# Nanobody mutations at the surface of a monooxygenase

The target is antibiotic biosynthesis monooxygenase from Pseudomonadota.

Target sequence: MYGVMGKMKAQPGKRADLVAILLDATADMPGCRSYIVAEDLNDADAIWITEVWDDEASHKASLTLPDVKAAITKARPLIAGFESQTITRVLGGTGL

Starting nanobody (VHH), the first baseline, with each chain numbered sequentially: QVQLQESGGGLVQAGGSLTLSCAVSGLTSRVNIKGWFRQAPGKEREFVAAINRFGDSTYYTDSVKGRFTISRDNAKNTVFLQMNSLKPEDTAVYYCAAGIFPEIAFFKDEELVDYWGQGTQVTVSS

A model of the two together, with the target as the first chain:
Amino acid sequence: MYGVMGKMKAQPGKRADLVAILLDATADMPGCRSYIVAEDLNDADAIWITEVWDDEASHKASLTLPDVKAAITKARPLIAGFESQTITRVLGGTGL
Amino acid sequence: QVQLQESGGGLVQAGGSLTLSCAVSGLTSRVNIKGWFRQAPGKEREFVAAINRFGDSTYYTDSVKGRFTISRDNAKNTVFLQMNSLKPEDTAVYYCAAGIFPEIAFFKDEELVDYWGQGTQVTVSS
């Protein structure tokens, strides 16, 4: 399985709005096994995202979905930046 | 705001080499992927190359693989395109581009590119 994990920063006061956009856009994506959006408890602007996909091709295809493209357009002004992104080979886990 | 300024374009003979530079200024911490597009006369603008901030992953369109090399200088916030073994079909306006999202699939879609340079002309004569 193909994993993507990262940390992004929202513009000040915009984290909740950004989280809402991300959760709405990712509710039903072909080949997605898990898509977790979490707020950092120590940095009020930080969001963690952990993704698990059947394969890299399913992840790439998701980035071309009309709903995903619309969401990133809405999200752009709310994003201050990305602090990390890591690609992984997912071996399994509870809930997958 | 992010600003992109290209330089290094010009006229070169086929088989020659040219290095394009793009200085990135402003809110540079928002940029997570940088690269180049080109537009040949009468054609749509096409993706050429990109470099991702995370892991320094590089991406190339097929027609330039093995001839072009993208690189960056972190200290100067500059991205470079080394173009070797140039062909007349490489003649185009080359645009520096930058994206907030680090994923290459978003960057390859020019509608999802966040910042554009003004372009620099590259002309390859036979």

Every structure and binding outcome described here is a computational prediction, not a measurement.

## CDR3 and the target's helices

Problem: What do the CDR3 mutations F101L and E103V do together?

Solution: The variant ranks far worse and is dropped. In the baseline, binder F101 lies against target I72, R76, I79 and F82, where a helix and a strand meet. Binder E103 touches target L63 and hydrogen-bonds to target Q85. Leucine offers less surface and valine cannot make that bond, so either may hurt, but the variant has no reliable pose to inspect.

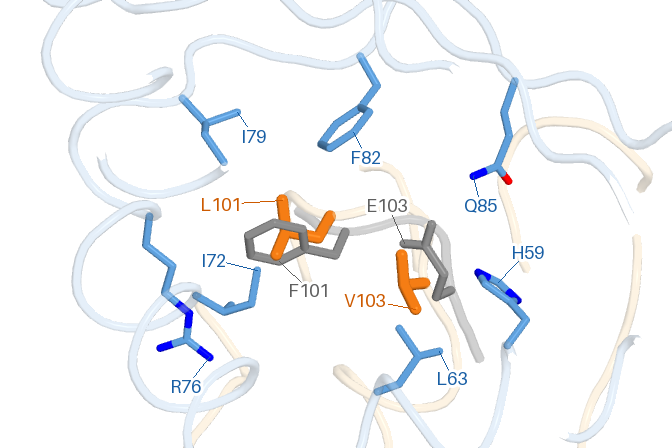
F101L and E103V, with old side chains in gray, new ones in orange, and target residues including L63, I72, F82 and Q85 in blue. These views use one predicted model apiece and draw its polar contacts as dashes; only those that persist from model to model count as bonds in the text.

Problem: How does E103R fare alongside F106L?

Solution: The modelled interaction gets much weaker, with no dependable placement of the nanobody. Arginine reverses the charge beside target Q85, while leucine replaces a ring resting on target L63, V68 and I72. This pair alone cannot show which change matters.

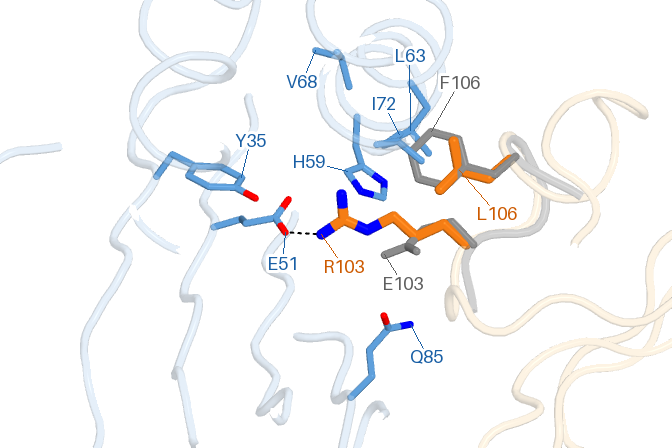
E103R and F106L near target L63, V68, I72 and Q85.

Problem: What follows from combining F101G, E103D and F106W?

Solution: This is a far poorer predicted binder, and its pose is uncertain. Glycine removes the ring beside target I79 and F82, aspartate shortens the reach toward target Q85, and tryptophan adds bulk near target L63. Extra aromatic surface at one position apparently cannot offset the other changes.

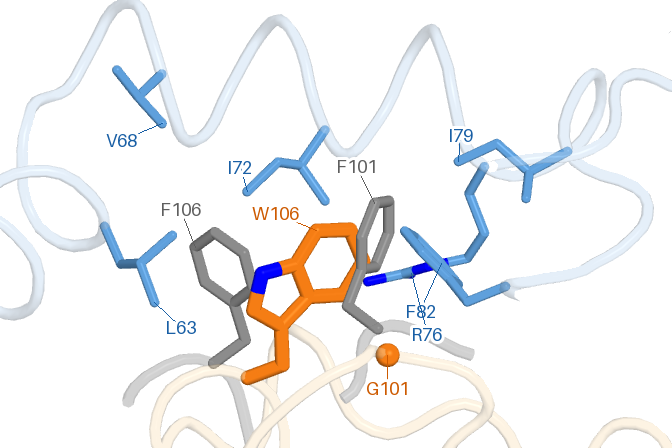
F106W and F101G beside target L63, I72, I79 and F82.

Problem: How do P102I, L112I and V113Y affect the design?

Solution: They are predicted to diminish binding sharply, leaving no trustworthy pose. Binder P102 normally rests on target F82 and Q85. Binder L112 meets target K69 and hydrogen-bonds through its backbone to target R76, which binder V113 only grazes. Losing proline's rigidity could reshape the loop, though the other mutations may contribute.

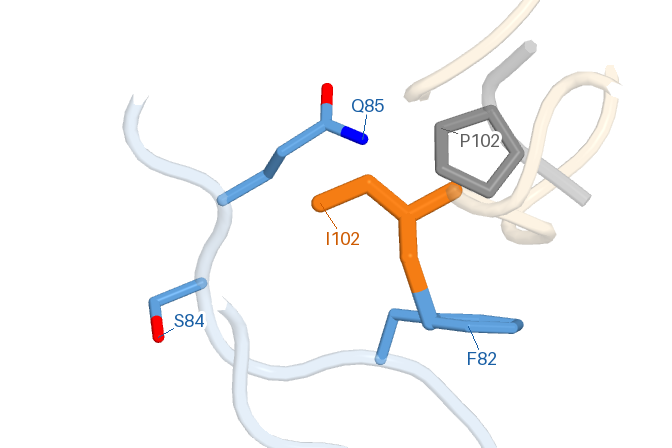
P102I beside target F82, S84 and Q85.

Problem: Where does a variant carrying F106M and D114W rank?

Solution: It ranks far worse, and its contacts cannot be read with confidence. Methionine replaces the ring against target L63, V68 and I72 with a flexible chain. Tryptophan cannot keep the salt bridge between binder D114 and target R76. Either loss is a plausible cause.

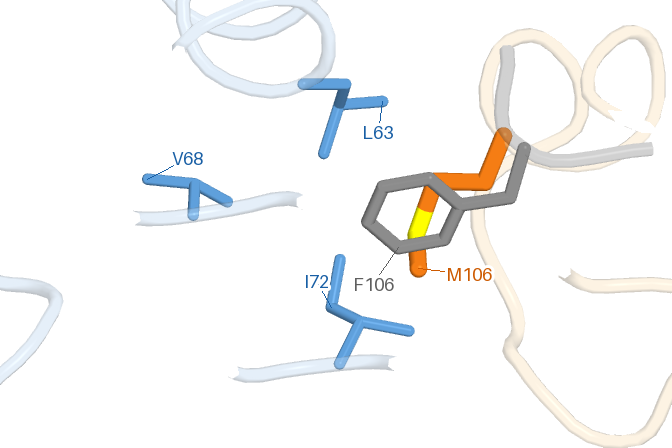
F106M with target L63, V68 and I72.

## CDR2 and the far end of CDR3

Problem: What happens when F54Y in CDR2 joins D114L in CDR3?

Solution: Predicted binding falls steeply, and no convincing pose emerges. Binder F54 lies along the target strand from F82 to Q85, where an added hydroxyl may fit poorly. Leucine also removes the charge that pairs with target R76. That loss recurs from the previous variant, which makes it a suspect without proving it responsible.

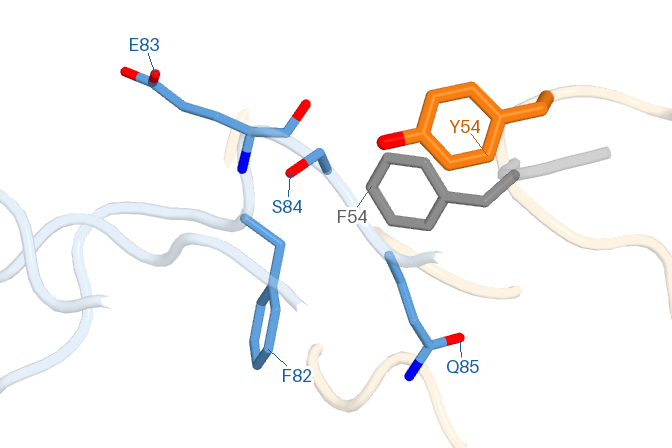
F54Y, laid onto the baseline's pose, beside target F82, E83, S84 and Q85.

Problem: What is the effect of D56G in CDR2 with A105E and L112F in CDR3?

Solution: The modelled interaction gets stronger, and all three mutations enter the baseline. Binder E105 keeps alanine's contact with target L63 and adds packing and a salt bridge with target K60. Binder F112 retains leucine's contacts and also reaches target I72. Neither residue at binder position 56 touches the target consistently. The new charge pair and larger hydrophobic surface may outweigh the packing lost between binder F106 and target V68, and between binder D114 and target R76.

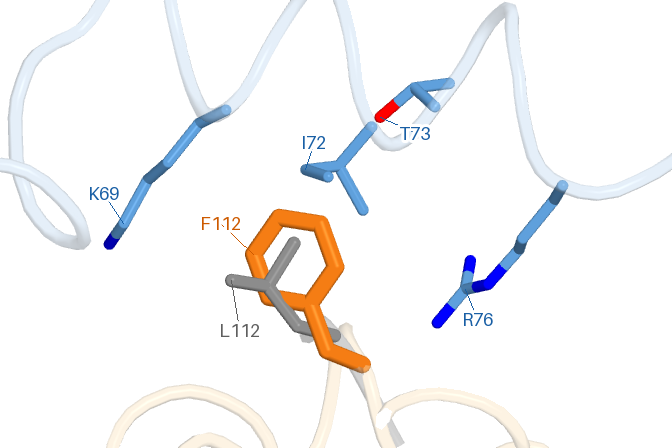
L112F among target K69, I72, T73 and R76.

Problem: How does this baseline respond to P102F and F112Q?

Solution: The variant ranks worse. Binder F102 touches target F82 and Q85, as proline does. Binder Q112 gains a hydrogen bond to target R76 but gives up packing against target K69 and I72, possibly a poor exchange. Elsewhere, binder F54 loses target F82, and binder E103 loses its bond to target Q85.

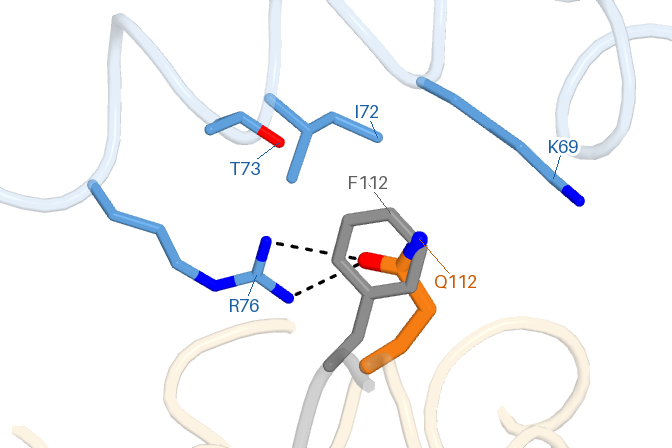
F112Q beside target K69, I72, T73 and R76.

## Around target I79 and F82

Problem: What comes of F101E, F112Y and D114W together?

Solution: The result is a much poorer predicted binder with no settled pose. Glutamate brings a charge to the largely hydrophobic patch around target I72, I79 and F82, which is probably costly. Tyrosine also adds a hydroxyl near the helix, and tryptophan removes the salt bridge to target R76, so the cause may be shared.

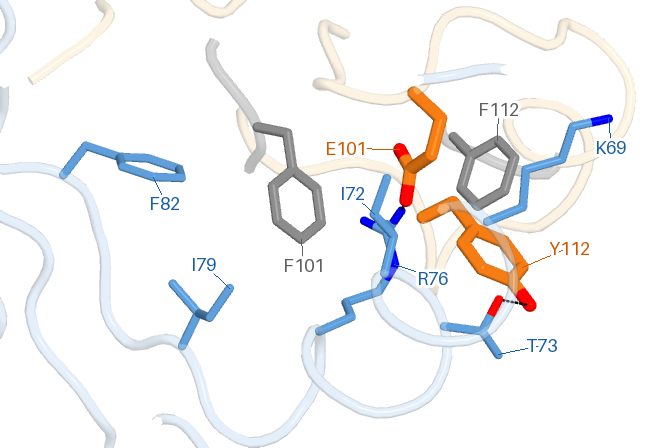
F112Y and F101E near target K69, I72, R76, I79 and F82.

Problem: How does N32M in CDR1 fare with F101W and E105W?

Solution: These mutations are predicted to diminish binding. Binder M32 keeps contact with target F82, but binder W101 loses target R76, and binder W105 touches target K60 and L63 without a salt bridge. Binder R53 loses its hydrogen bond to the backbone of target F82, while binder R30 gains one to that of target A80. Added bulk seems not to repay the lost interactions.

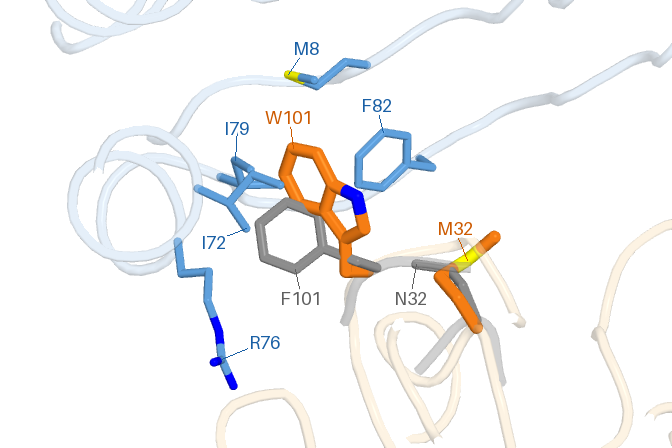
F101W and N32M with target I72, R76, I79 and F82.

Problem: What do the CDR3 mutations I100K and V113D do?

Solution: They make the modelled interaction far weaker and its geometry unreliable. Binder I100 only brushes target I79 and F82, as binder V113 does target R76, so these light contacts do not explain the drop. Replacing hydrophobic side chains with charges might disturb the loop itself.

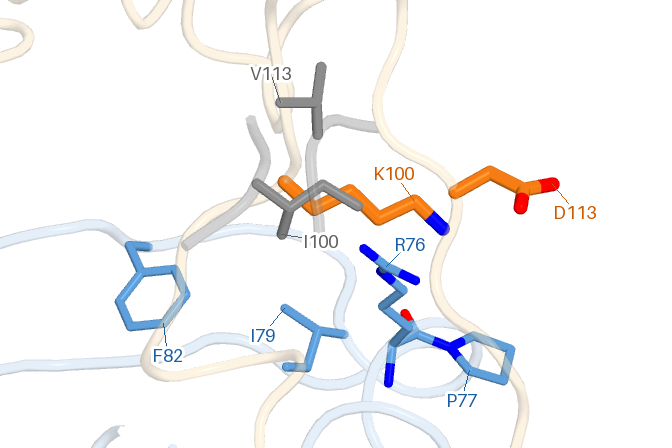
I100K and V113D, laid onto the baseline's pose, near target R76, P77, I79 and F82.

## The target's strand and the surface around L63

Problem: How does the pair F54S and E103S compare with the baseline?

Solution: It ranks worse. Binder S54 merely skims target Q85, where phenylalanine covers F82 through Q85. Binder S103 hardly reaches target L63 and lacks the bond to Q85. Binder N32 also loses target F82, although binder R30 gains a bond to the backbone of target A80. The serines are probably too short to cover these surfaces.

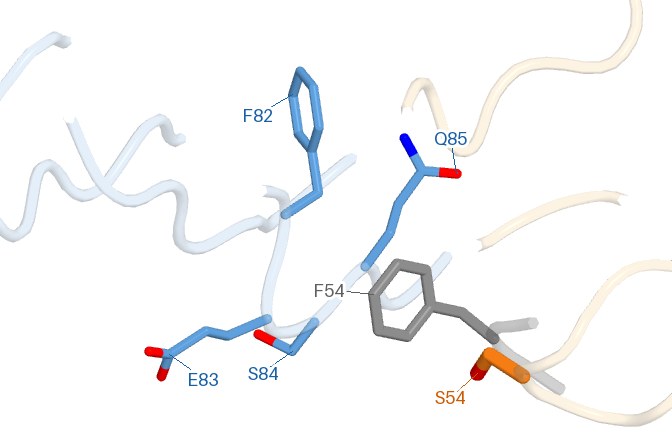
F54S along target F82, E83, S84 and Q85.

Problem: What results from N32S with E103Y?

Solution: The variant is a better predicted binder and becomes the baseline. Binder Y103 gives up the hydrogen bond to target Q85 but lies against both H59 and L63 on the target. Binder S32 makes only slight contact with target F82, while binder I100 now settles against it. Either the broader ring or the repacking around F82 could account for the gain.

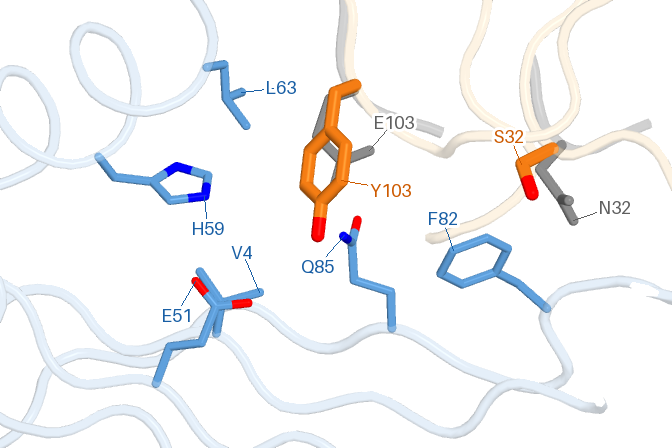
E103Y and N32S near target H59, L63, F82 and Q85.

Problem: What happens with R30Q and S32V in CDR1, plus Y103S?

Solution: The modelled interaction gets weaker. The hydrogen bond from binder position 30 shifts from the backbone of target I79 to that of A80, and binder V32 still only grazes target F82. Binder S103 loses the ring's packing on target H59 and L63, and binder I100 loses its packing on target F82. These losses may outweigh the renewed packing of binder D114 against target R76.

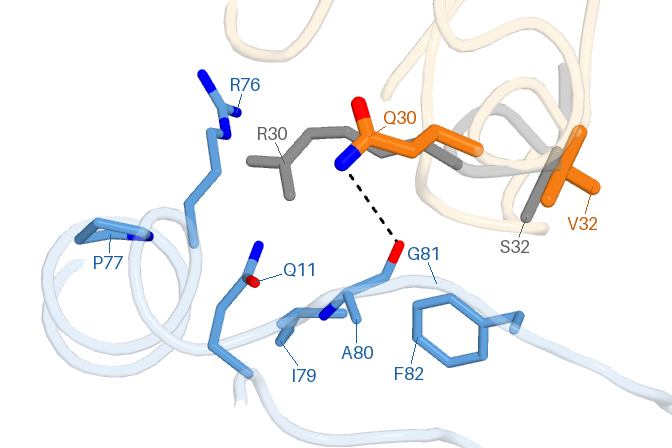
R30Q and S32V beside target R76, I79, A80 and F82.

Problem: How do T28I and K34M in CDR1 perform with the reversal Y103E?

Solution: Predicted binding is essentially unchanged, so the baseline stays. Binder positions 28 and 34 have no lasting target contact before or after. Binder E103 keeps target L63 and trades target H59 for the hydrogen bond to Q85. Glutamate and tyrosine may therefore be comparable here, which cautions against crediting the earlier gain to tyrosine alone.

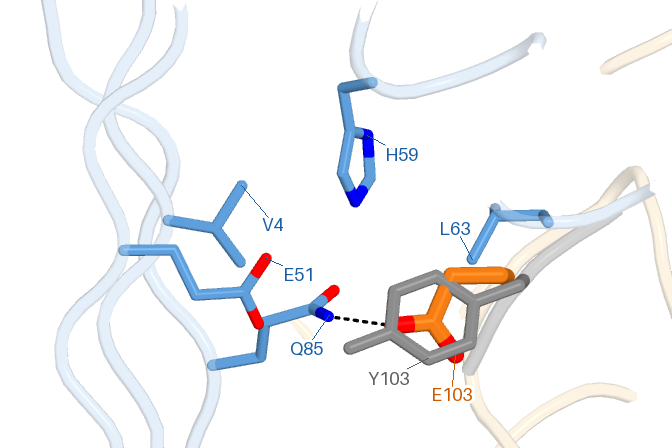
Y103E with target H59, L63 and Q85.

## The target's hydrophobic face

Problem: What is the outcome of S32L with F101S?

Solution: The variant ranks far worse. Binder L32 gains packing against target F82, but binder S101 scarcely reaches that residue and loses target I72, R76 and I79. CDR2 loosens too: R53 loses its bond to the target backbone, and F54 loses target F82 and E83. This suggests that the ring at 101 supports neighboring contacts, though leucine may also disturb them.

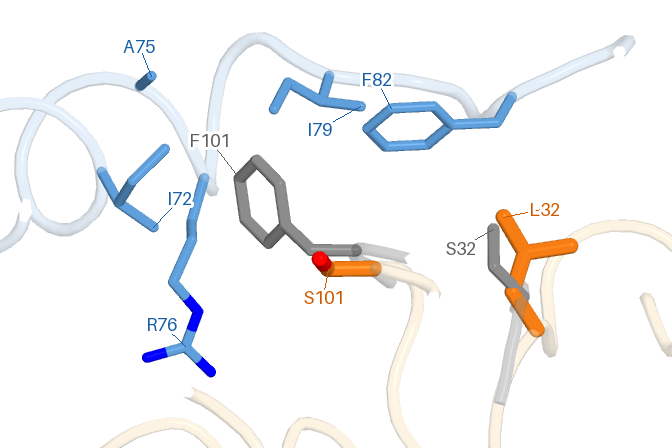
F101S and S32L near target I72, R76, I79 and F82.

Problem: What does R53K in CDR2 do in combination with F106L?

Solution: The pair is predicted to boost binding, and both mutations are kept. Binder K53 preserves the hydrogen bond to the backbone of target F82, while binder L106 keeps target I72 and loses L63. These contacts do not explain the gain. Leucine's acceptability here does hint that E103R drives the earlier drop with F106L, although the baseline differs.

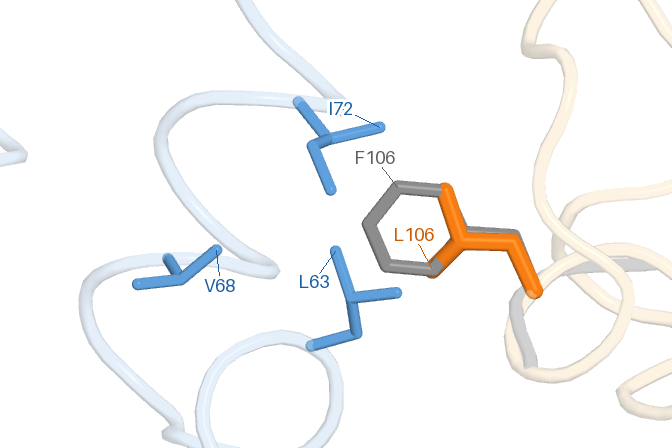
F106L beside target L63, V68 and I72.

## The interface as a whole

This last variant is the best overall and ranks far better than the start, with a confidently predicted interface. It carries N32S, R53K, D56G, E103Y, A105E, F106L and L112F.

Final sequence: QVQLQESGGGLVQAGGSLTLSCAVSGLTSRVSIKGWFRQAPGKEREFVAAINKFGGSTYYTDSVKGRFTISRDNAKNTVFLQMNSLKPEDTAVYYCAAGIFPYIELFKDEEFVDYWGQGTQVTVSS

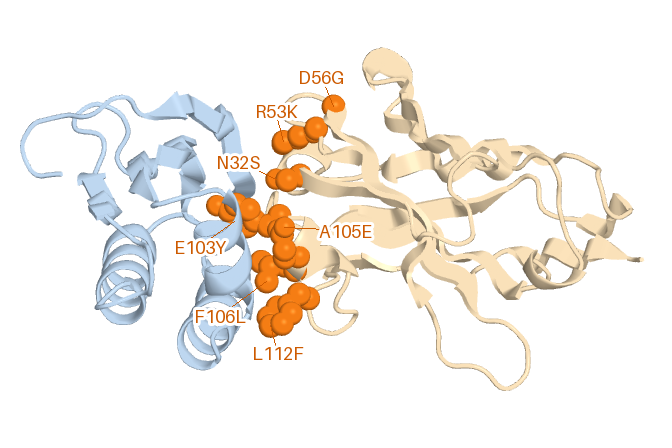
The final complex, with the target in pale blue, the binder in pale orange, and side chains that differ from the start as orange spheres.

The predictions favor hydrophobic coverage of target I72, I79 and F82 and the adjoining strand. Binder F101 sits at the center, supported by I100, P102, L106 and the rings of F54 and F112. Near target L63, tyrosine or glutamate appears to suit binder position 103. Glutamate suits position 105, although the final model shows it packing against target K60 without the salt bridge.

Around this core, the favored designs use binder R30 and a lysine or arginine at 53 to donate hydrogen bonds to the target backbone. Acidic binder residues D109 and D114 pair with target K69 and R76, respectively.

Because the mutations come in groups, advice on single positions remains an inference. Within that limit, the predictions argue against replacing binder F101 or P102, shrinking 54 or 103 to serine, adding charges at 100 and 113, or exchanging D114 for a hydrophobic residue.